Designing an antibody Fv against a MIP18 family-like domain-containing protein

The target, a MIP18 family-like domain-containing protein: MIEELSEENVRKILSVVKHPAIDRSLLDLGILKKITVEESRVIITLALPFSGIPKQIEDYLAHSVREPIKNLGYEVEVKTTVMNQEELQKFLAMEKEAWGI

The starting Fv, numbered sequentially along each chain: VH: EVQLVQSGAEVKKPGESLKISCKGSGYSFTSYYIGWVRQMPGKGLEWMGIIDTDDSDTRYSPSFQGQVTISADKSITTAYLQWSSLKASDTAMYYCARSEANSLAFAFDLWGQGTLVTVSS VL: DIVMTQTPLSSPVTLGQPASISCRSSQSLLYFFREDSLSWLQQRPGQPPRLLIYEVSKRASGVPDRFSGSGAGTDFTLKISRVEAEDVGVYYCMQAARYPFTFGGGTKVEIK

Here is the predicted structure of the unmutated complex.
Amino acid sequence: MIEELSEENVRKILSVVKHPAIDRSLLDLGILKKITVEESRVIITLALPFSGIPKQIEDYLAHSVREPIKNLGYEVEVKTTVMNQEELQKFLAMEKEAWGI
Amino acid sequence: EVQLVQSGAEVKKPGESLKISCKGSGYSFTSYYIGWVRQMPGKGLEWMGIIDTDDSDTRYSPSFQGQVTISADKSITTAYLQWSSLKASDTAMYYCARSEANSLAFAFDLWGQGTLVTVSS
Amino acid sequence: DIVMTQTPLSSPVTLGQPASISCRSSQSLLYFFREDSLSWLQQRPGQPPRLLIYEVSKRASGVPDRFSGSGAGTDFTLKISRVEAEDVGVYYCMQAARYPFTFGGGTKVEIK
């Protein structure tokens, strides 16, 4: 258990969280975009490759990053945004590589 | 028995309001989304929107955003589709259908019997 | 919006013979998740739709094994290995990869 919570510590904890279907971490895919640590609260921003992602998938991703930090006793807020073009191209290249095609 | 039972057929005039219902029974209502699907006479299926019955988070097709209201009352395991002012072009069959909220794979695995709405002067 | 294009519009079939229905999406359904969010529905005359196939190829409960689904990416197929009288109706593909969810235009299967 990490007793001191910093942006770097949160990033390290979440670095092992993988996408449910792509054999890559959310961090490597660029989905885990931003982490902000306040006194008792962590704000995590997820960047998604397009708008219109079904709610059950958004909820799954949010749950996967919330739970490790919530289990340390912090309040967690998860926000979502849409990737810009550069982020999207990086994601698509990594997704294609991970599929082995 | 697991089922979705919709309210009965409606005959309305343009400009009237309407609220139709979809009651789920025999299953954990808040474990499923409820979606609404329109089928105009002689036409195919159109997705109108969907609601998470647990927290009431609602998503609409752009074609129906602002045209209808989707809601649910989980205390009576019922979802609703509502118009504030009906048009003749709202004449159609309306179906509710459920999809398991805890699954990454979305599919409408159970459908209501449909509610025929006729709007004519 | 993802446009789902079904062919043929009508499929008259002799009893006991196979039927094949094609569904093509305007965008890949594999894009964010490897598993395609593609399902097939059957609507018998005068009845609500019924789920036949989900996740491209998985049969829903109570669906006979003469129904099979296949495909990936943008091209999907529903096959009925031996058409029976009870299979008459309209078949729709549906994508749920992105809002708005969209259906194909339908394929009418009928006995000739």

All structures and changes in binding are computed, not measured.

With the starting Fv as the template, what happens on changing heavy aspartate 52 to lysine, heavy glutamate 100 to glutamine and light tyrosine 99 to isoleucine?

Prediction: This mutant is expected to hurt binding badly, and it yields no reliable complex. In the template, heavy Asp52 forms a salt bridge with target Lys55, and light Tyr99 lies against target Gly52 and Pro54. Charge repulsion and the missing ring could both contribute.

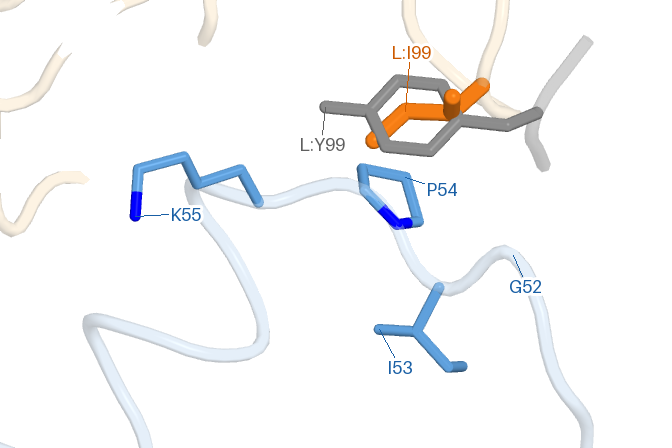
Light tyrosine 99 (gray) to isoleucine (orange), beside target Gly52 through Lys55 (blue). Throughout, dashed lines are the polar contacts of just the one model drawn; the text follows the consensus of the predictions, so the two can differ.

What about heavy phenylalanine 106 to proline?

Prediction: Little change is expected, so the template stays. Proline keeps the contact with target Gln56 and adds Ile57. Nearby hydrogen bonds trade off: heavy Ser99 gains one to target Gln56, heavy Ser103 loses its own, and heavy Tyr33 switches to target Asp59.

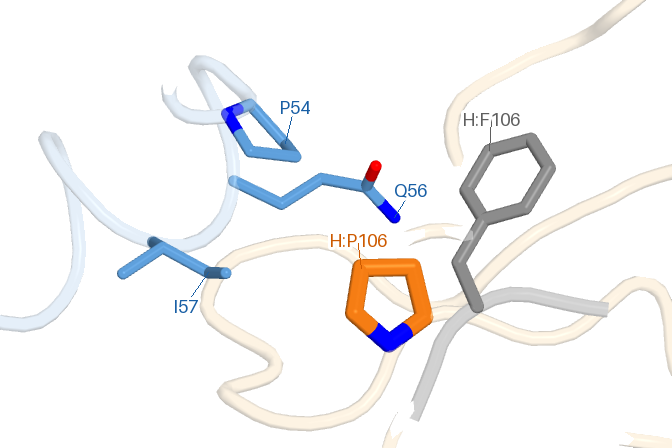
Heavy phenylalanine 106 to proline, with target Pro54, Gln56 and Ile57.

Does heavy serine 103 to aspartate matter?

Prediction: It is expected to be neutral and is not kept. A backbone hydrogen bond to target Gln56 disappears, suggesting that bond is dispensable.

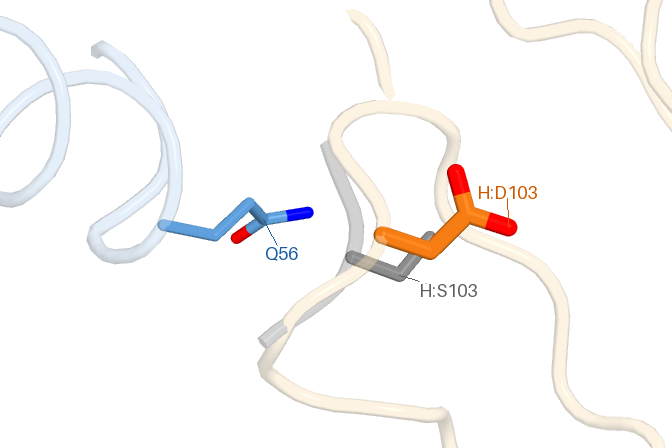
Heavy serine 103 to aspartate, beside target Gln56.

How do heavy tyrosine 33 to phenylalanine, heavy glutamate 100 to aspartate and heavy asparagine 102 to lysine fare?

Prediction: Together they are expected to help, and this mutant becomes the template. Lacking a hydroxyl, heavy Phe33 gives up a hydrogen bond but rests against target Lys55 as well as Gln56. Heavy Asp100 only grazes the target, and heavy Lys102 makes no lasting contact. Elsewhere, light Phe33 reaches target Ala21. Better packing is plausible, though no single replacement can be credited.

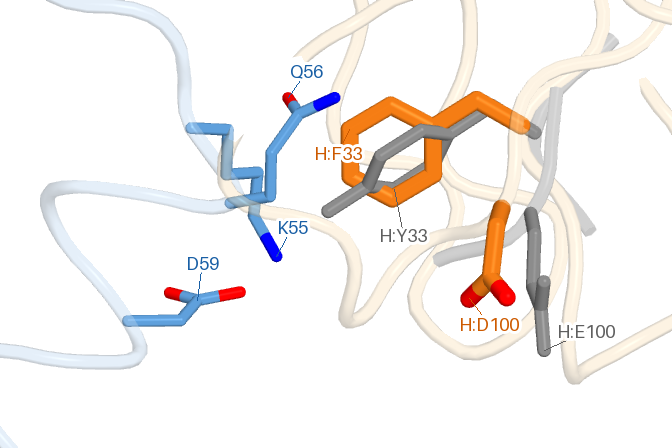
Heavy tyrosine 33 to phenylalanine and glutamate 100 to aspartate, with target Lys55, Gln56 and Asp59.

What does light tyrosine 99 to glycine do?

Prediction: It is expected to hurt greatly, leaving no dependable binding arrangement. The tyrosine covers the target's Gly52 to Pro54 loop and hydrogen bonds to the backbone of target Gly52 and Lys55. Glycine removes that cover and probably loosens its own loop.

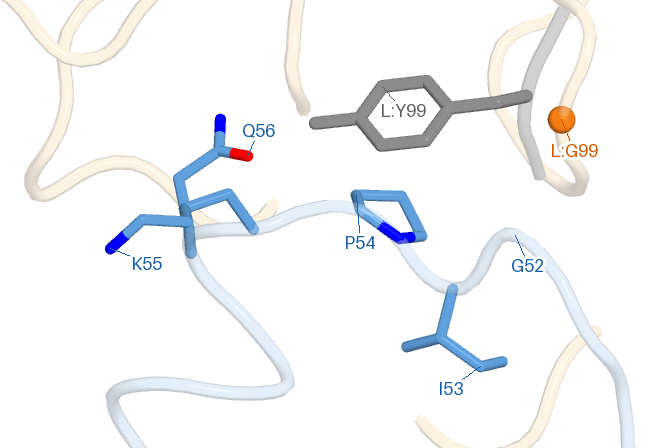
Light tyrosine 99 to glycine, beside target Gly52 through Gln56.

What of heavy phenylalanine 33 to tryptophan, light tyrosine 31 to glutamine and light arginine 34 to proline?

Prediction: The combination is expected to hurt. Tryptophan keeps the same partners, and proline holds target Trp99 while adding Ala21, but glutamine loses the tyrosine's packing against target Leu92. That loss, or strain from proline, may be responsible.

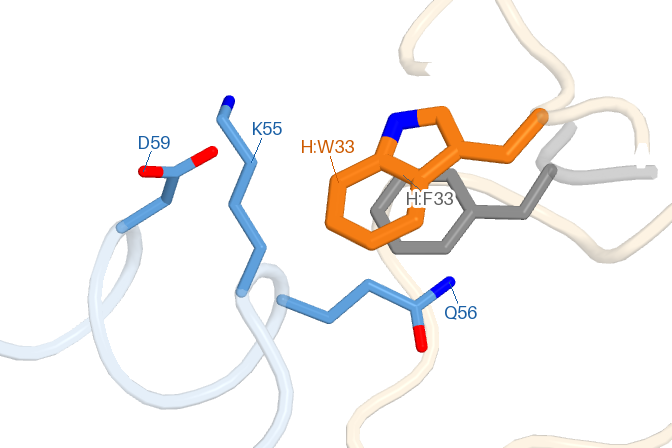
Heavy phenylalanine 33 to tryptophan, with target Lys55, Gln56 and Asp59.

And heavy phenylalanine 33 to glutamine, heavy aspartate 55 to tyrosine and light arginine 98 to methionine?

Prediction: These are expected to hurt severely, and no convincing complex emerges. They put at risk, respectively, packing against target Lys55 and Gln56, a salt bridge to Lys55 and contact with Phe50. The blame cannot be apportioned.

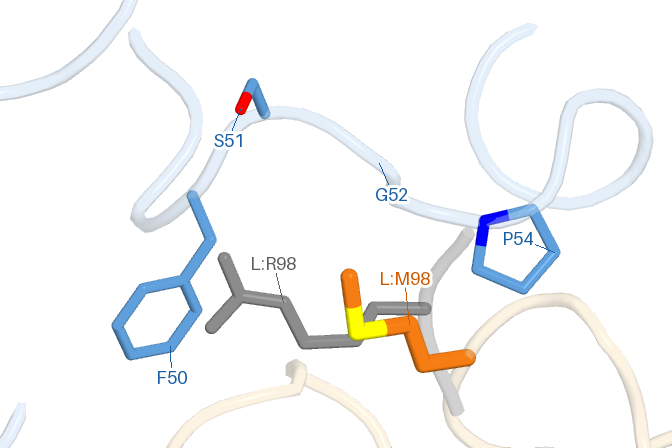
Light arginine 98 to methionine, near target Phe50, Gly52 and Pro54.

What follows from heavy phenylalanine 33 to asparagine, heavy arginine 59 to glutamine and heavy alanine 101 to asparagine?

Prediction: This mutant is expected to hurt. Heavy Asn33 trades aromatic packing for a hydrogen bond to target Gln56, while uncharged heavy Gln59 loses the salt bridge to target Glu58. Heavy position 101 stays peripheral. The new bond apparently cannot repay the losses.

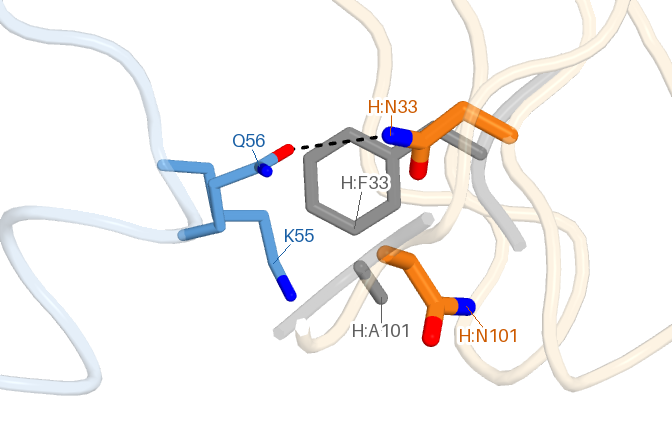
Heavy phenylalanine 33 and alanine 101, each to asparagine, with target Lys55 and Gln56.

How about heavy aspartate 57 to glutamate, light tyrosine 31 to arginine, light phenylalanine 33 to isoleucine and light arginine 98 to leucine?

Prediction: Binding is expected to hold steady, and the template stands. Glutamate still meets target Lys55, light Arg31 takes up target Phe50, and light Leu98 shifts to target Ile53. Light Ile33 retains only target Ile57, so the ring's broader contacts seem replaceable.

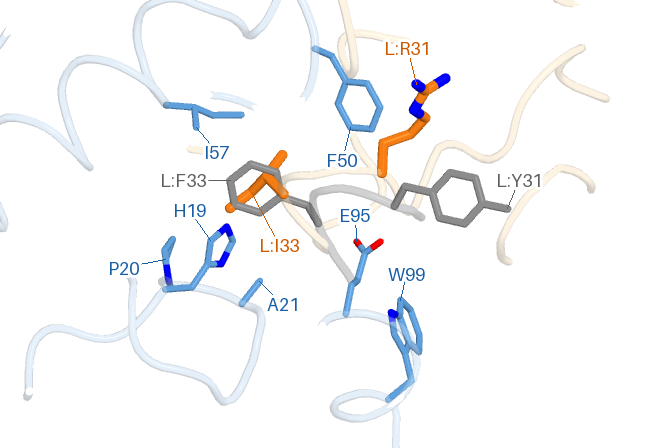
Light phenylalanine 33 to isoleucine and tyrosine 31 to arginine, near target His19, Phe50 and Ile57.

What comes of light phenylalanine 33 to leucine, light arginine 34 to glycine and light alanine 97 to leucine?

Prediction: The set is expected neither to help nor to hurt, and is dropped. Packing thins around target His19 to Ala21 and Trp99. Perhaps in compensation, light Leu97 settles against target Phe50 and light Arg98 against target Gly52.

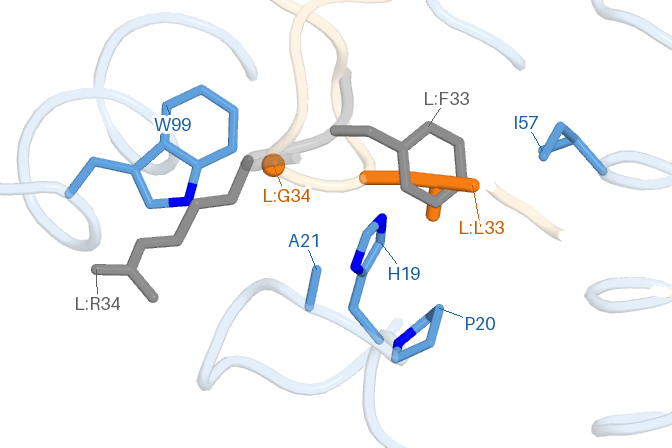
Light phenylalanine 33 to leucine and arginine 34 to glycine, near target Ala21, Ile57 and Trp99.

What if heavy serine 99 to threonine and heavy serine 103 to aspartate join light phenylalanine 33 to leucine and light alanine 96 to glycine?

Prediction: This mutant is expected to help and becomes the template. The replaced residues hardly reach the target, so the benefit may be indirect. The backbone of heavy Asp100 now hydrogen bonds to target Gln56, heavy Leu104 moves from target Tyr60 to Gln56, and heavy Phe106 gains target Pro54, although light Arg34 leaves target Trp99.

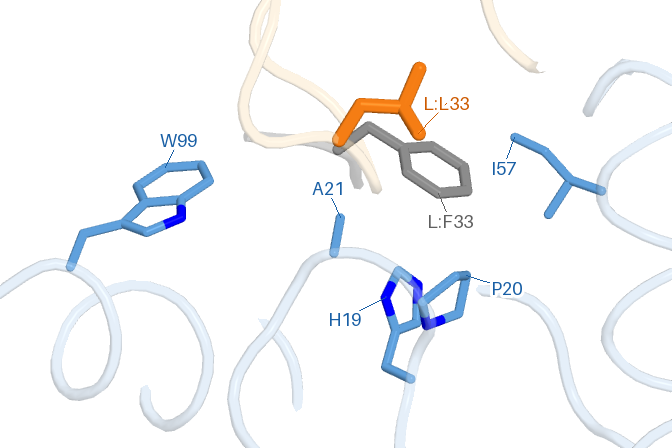
Light phenylalanine 33 to leucine, near target His19, Ala21 and Trp99.

What is the effect of heavy aspartate 55 to tyrosine, light tyrosine 31 to leucine, light phenylalanine 32 to methionine and light tyrosine 99 to tryptophan?

Prediction: They are expected to hurt badly, and the Fv cannot be placed reliably. In the template, light Phe32 fills a largely hydrophobic pocket that includes target Ile31, Ile57, Leu61 and Phe91. Flexible methionine may fit it poorly, but heavy Asp55's salt bridge and light Tyr99 are gone too.

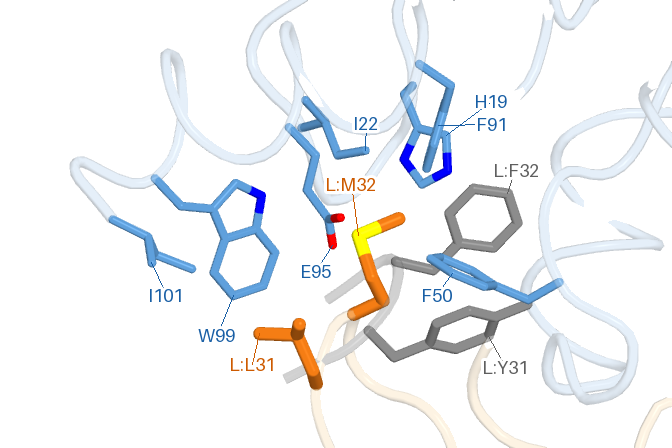
Light phenylalanine 32 to methionine and tyrosine 31 to leucine, near target His19, Phe50 and Phe91.

Where do heavy phenylalanine 33 to tyrosine, heavy phenylalanine 106 to proline, light tyrosine 31 to asparagine and light arginine 34 to glycine lead?

Prediction: No real difference is expected, and the template remains. Heavy Tyr33 adds a hydrogen bond to target Asp59, and heavy Leu104 regains target Tyr60. Reduced packing against target Ile57, Phe50 and Ala21 may offset this.

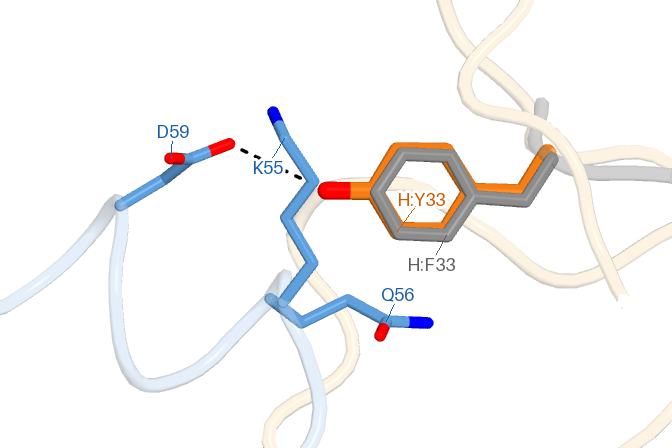
Heavy phenylalanine 33 to tyrosine, with target Lys55, Gln56 and Asp59.

What does heavy phenylalanine 106 to proline do alone on this template?

Prediction: Here it is expected to help, and it enters the template. Proline releases target Ile57 but keeps Pro54 and Gln56, while heavy Thr99 hydrogen bonds to target Gln56 and heavy Leu104 recovers target Tyr60. Proline may set the loop in a useful shape, but the earlier neutral results suggest that its value depends on the surrounding sequence.

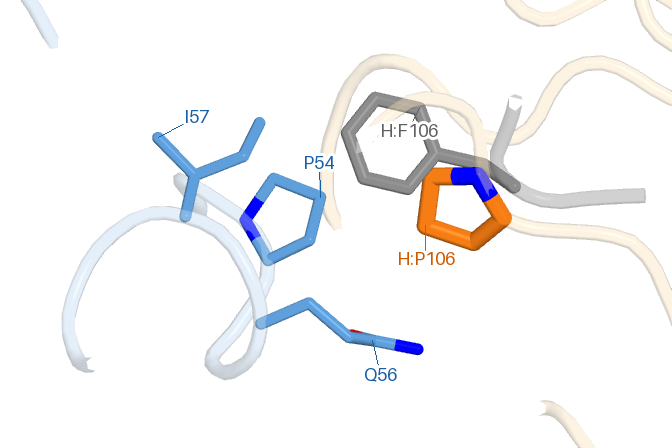
Heavy phenylalanine 106 to proline, with target Pro54, Gln56 and Ile57.

What about light tyrosine 31 to asparagine, light phenylalanine 32 to valine, light arginine 34 to lysine and light arginine 98 to aspartate?

Prediction: This mutant is expected to hurt greatly, and it docks differently. Valine, probably too small for the pocket, reaches only target Ile57. The other replaced positions lose their hold on target Phe50, Leu92 and Trp99.

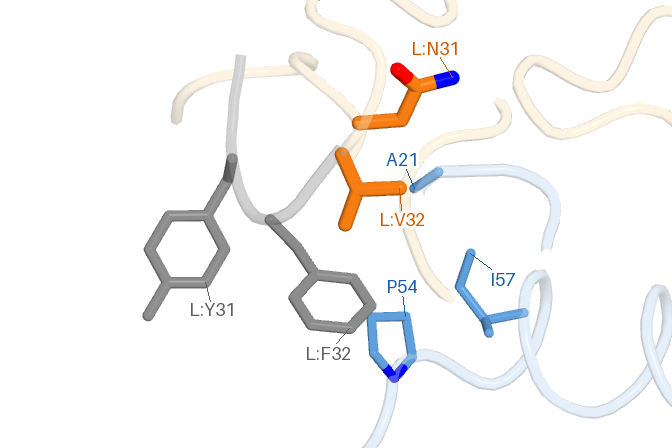
Light phenylalanine 32 to valine and tyrosine 31 to asparagine, with the template overlaid on the new pose near target Ala21, Pro54 and Ile57.

The best design carries heavy Phe33, Thr99, Asp100, Lys102, Asp103 and Pro106 with light Leu33 and Gly96, and is predicted to bind far better than the start: VH: EVQLVQSGAEVKKPGESLKISCKGSGYSFTSYFIGWVRQMPGKGLEWMGIIDTDDSDTRYSPSFQGQVTISADKSITTAYLQWSSLKASDTAMYYCARTDAKDLAPAFDLWGQGTLVTVSS VL: DIVMTQTPLSSPVTLGQPASISCRSSQSLLYFLREDSLSWLQQRPGQPPRLLIYEVSKRASGVPDRFSGSGAGTDFTLKISRVEAEDVGVYYCMQGARYPFTFGGGTKVEIK

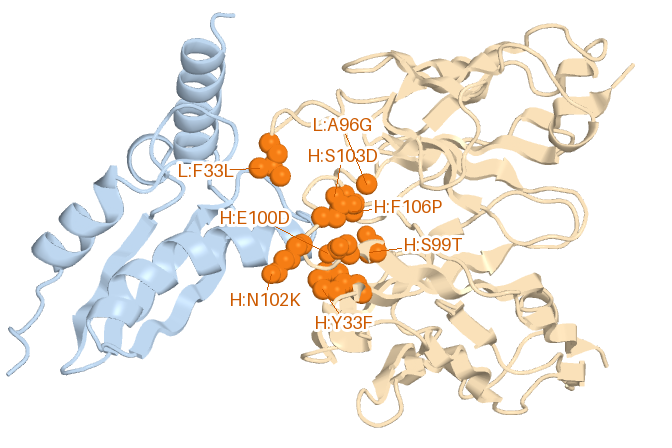
The final complex, with the target pale blue, the binder pale orange and changed side chains as orange spheres.

For this target, the predictions favor aromatic anchors: light Phe32 in the hydrophobic pocket and light Tyr99 across the target's Gly52 to Pro54 loop, though only the latter is tested alone. They also favor complementary charges, with acidic heavy residues 52, 55 and 57 around target Lys55 and heavy Arg59 facing target Glu58. Around target Gln56, they prefer a phenyl ring at heavy 33 and, in the improved background, proline at heavy 106. Light 33 tolerates smaller hydrophobic side chains. The predictions argue against shrinking the anchors, and against combinations that break the salt bridges or put a small polar residue at heavy 33.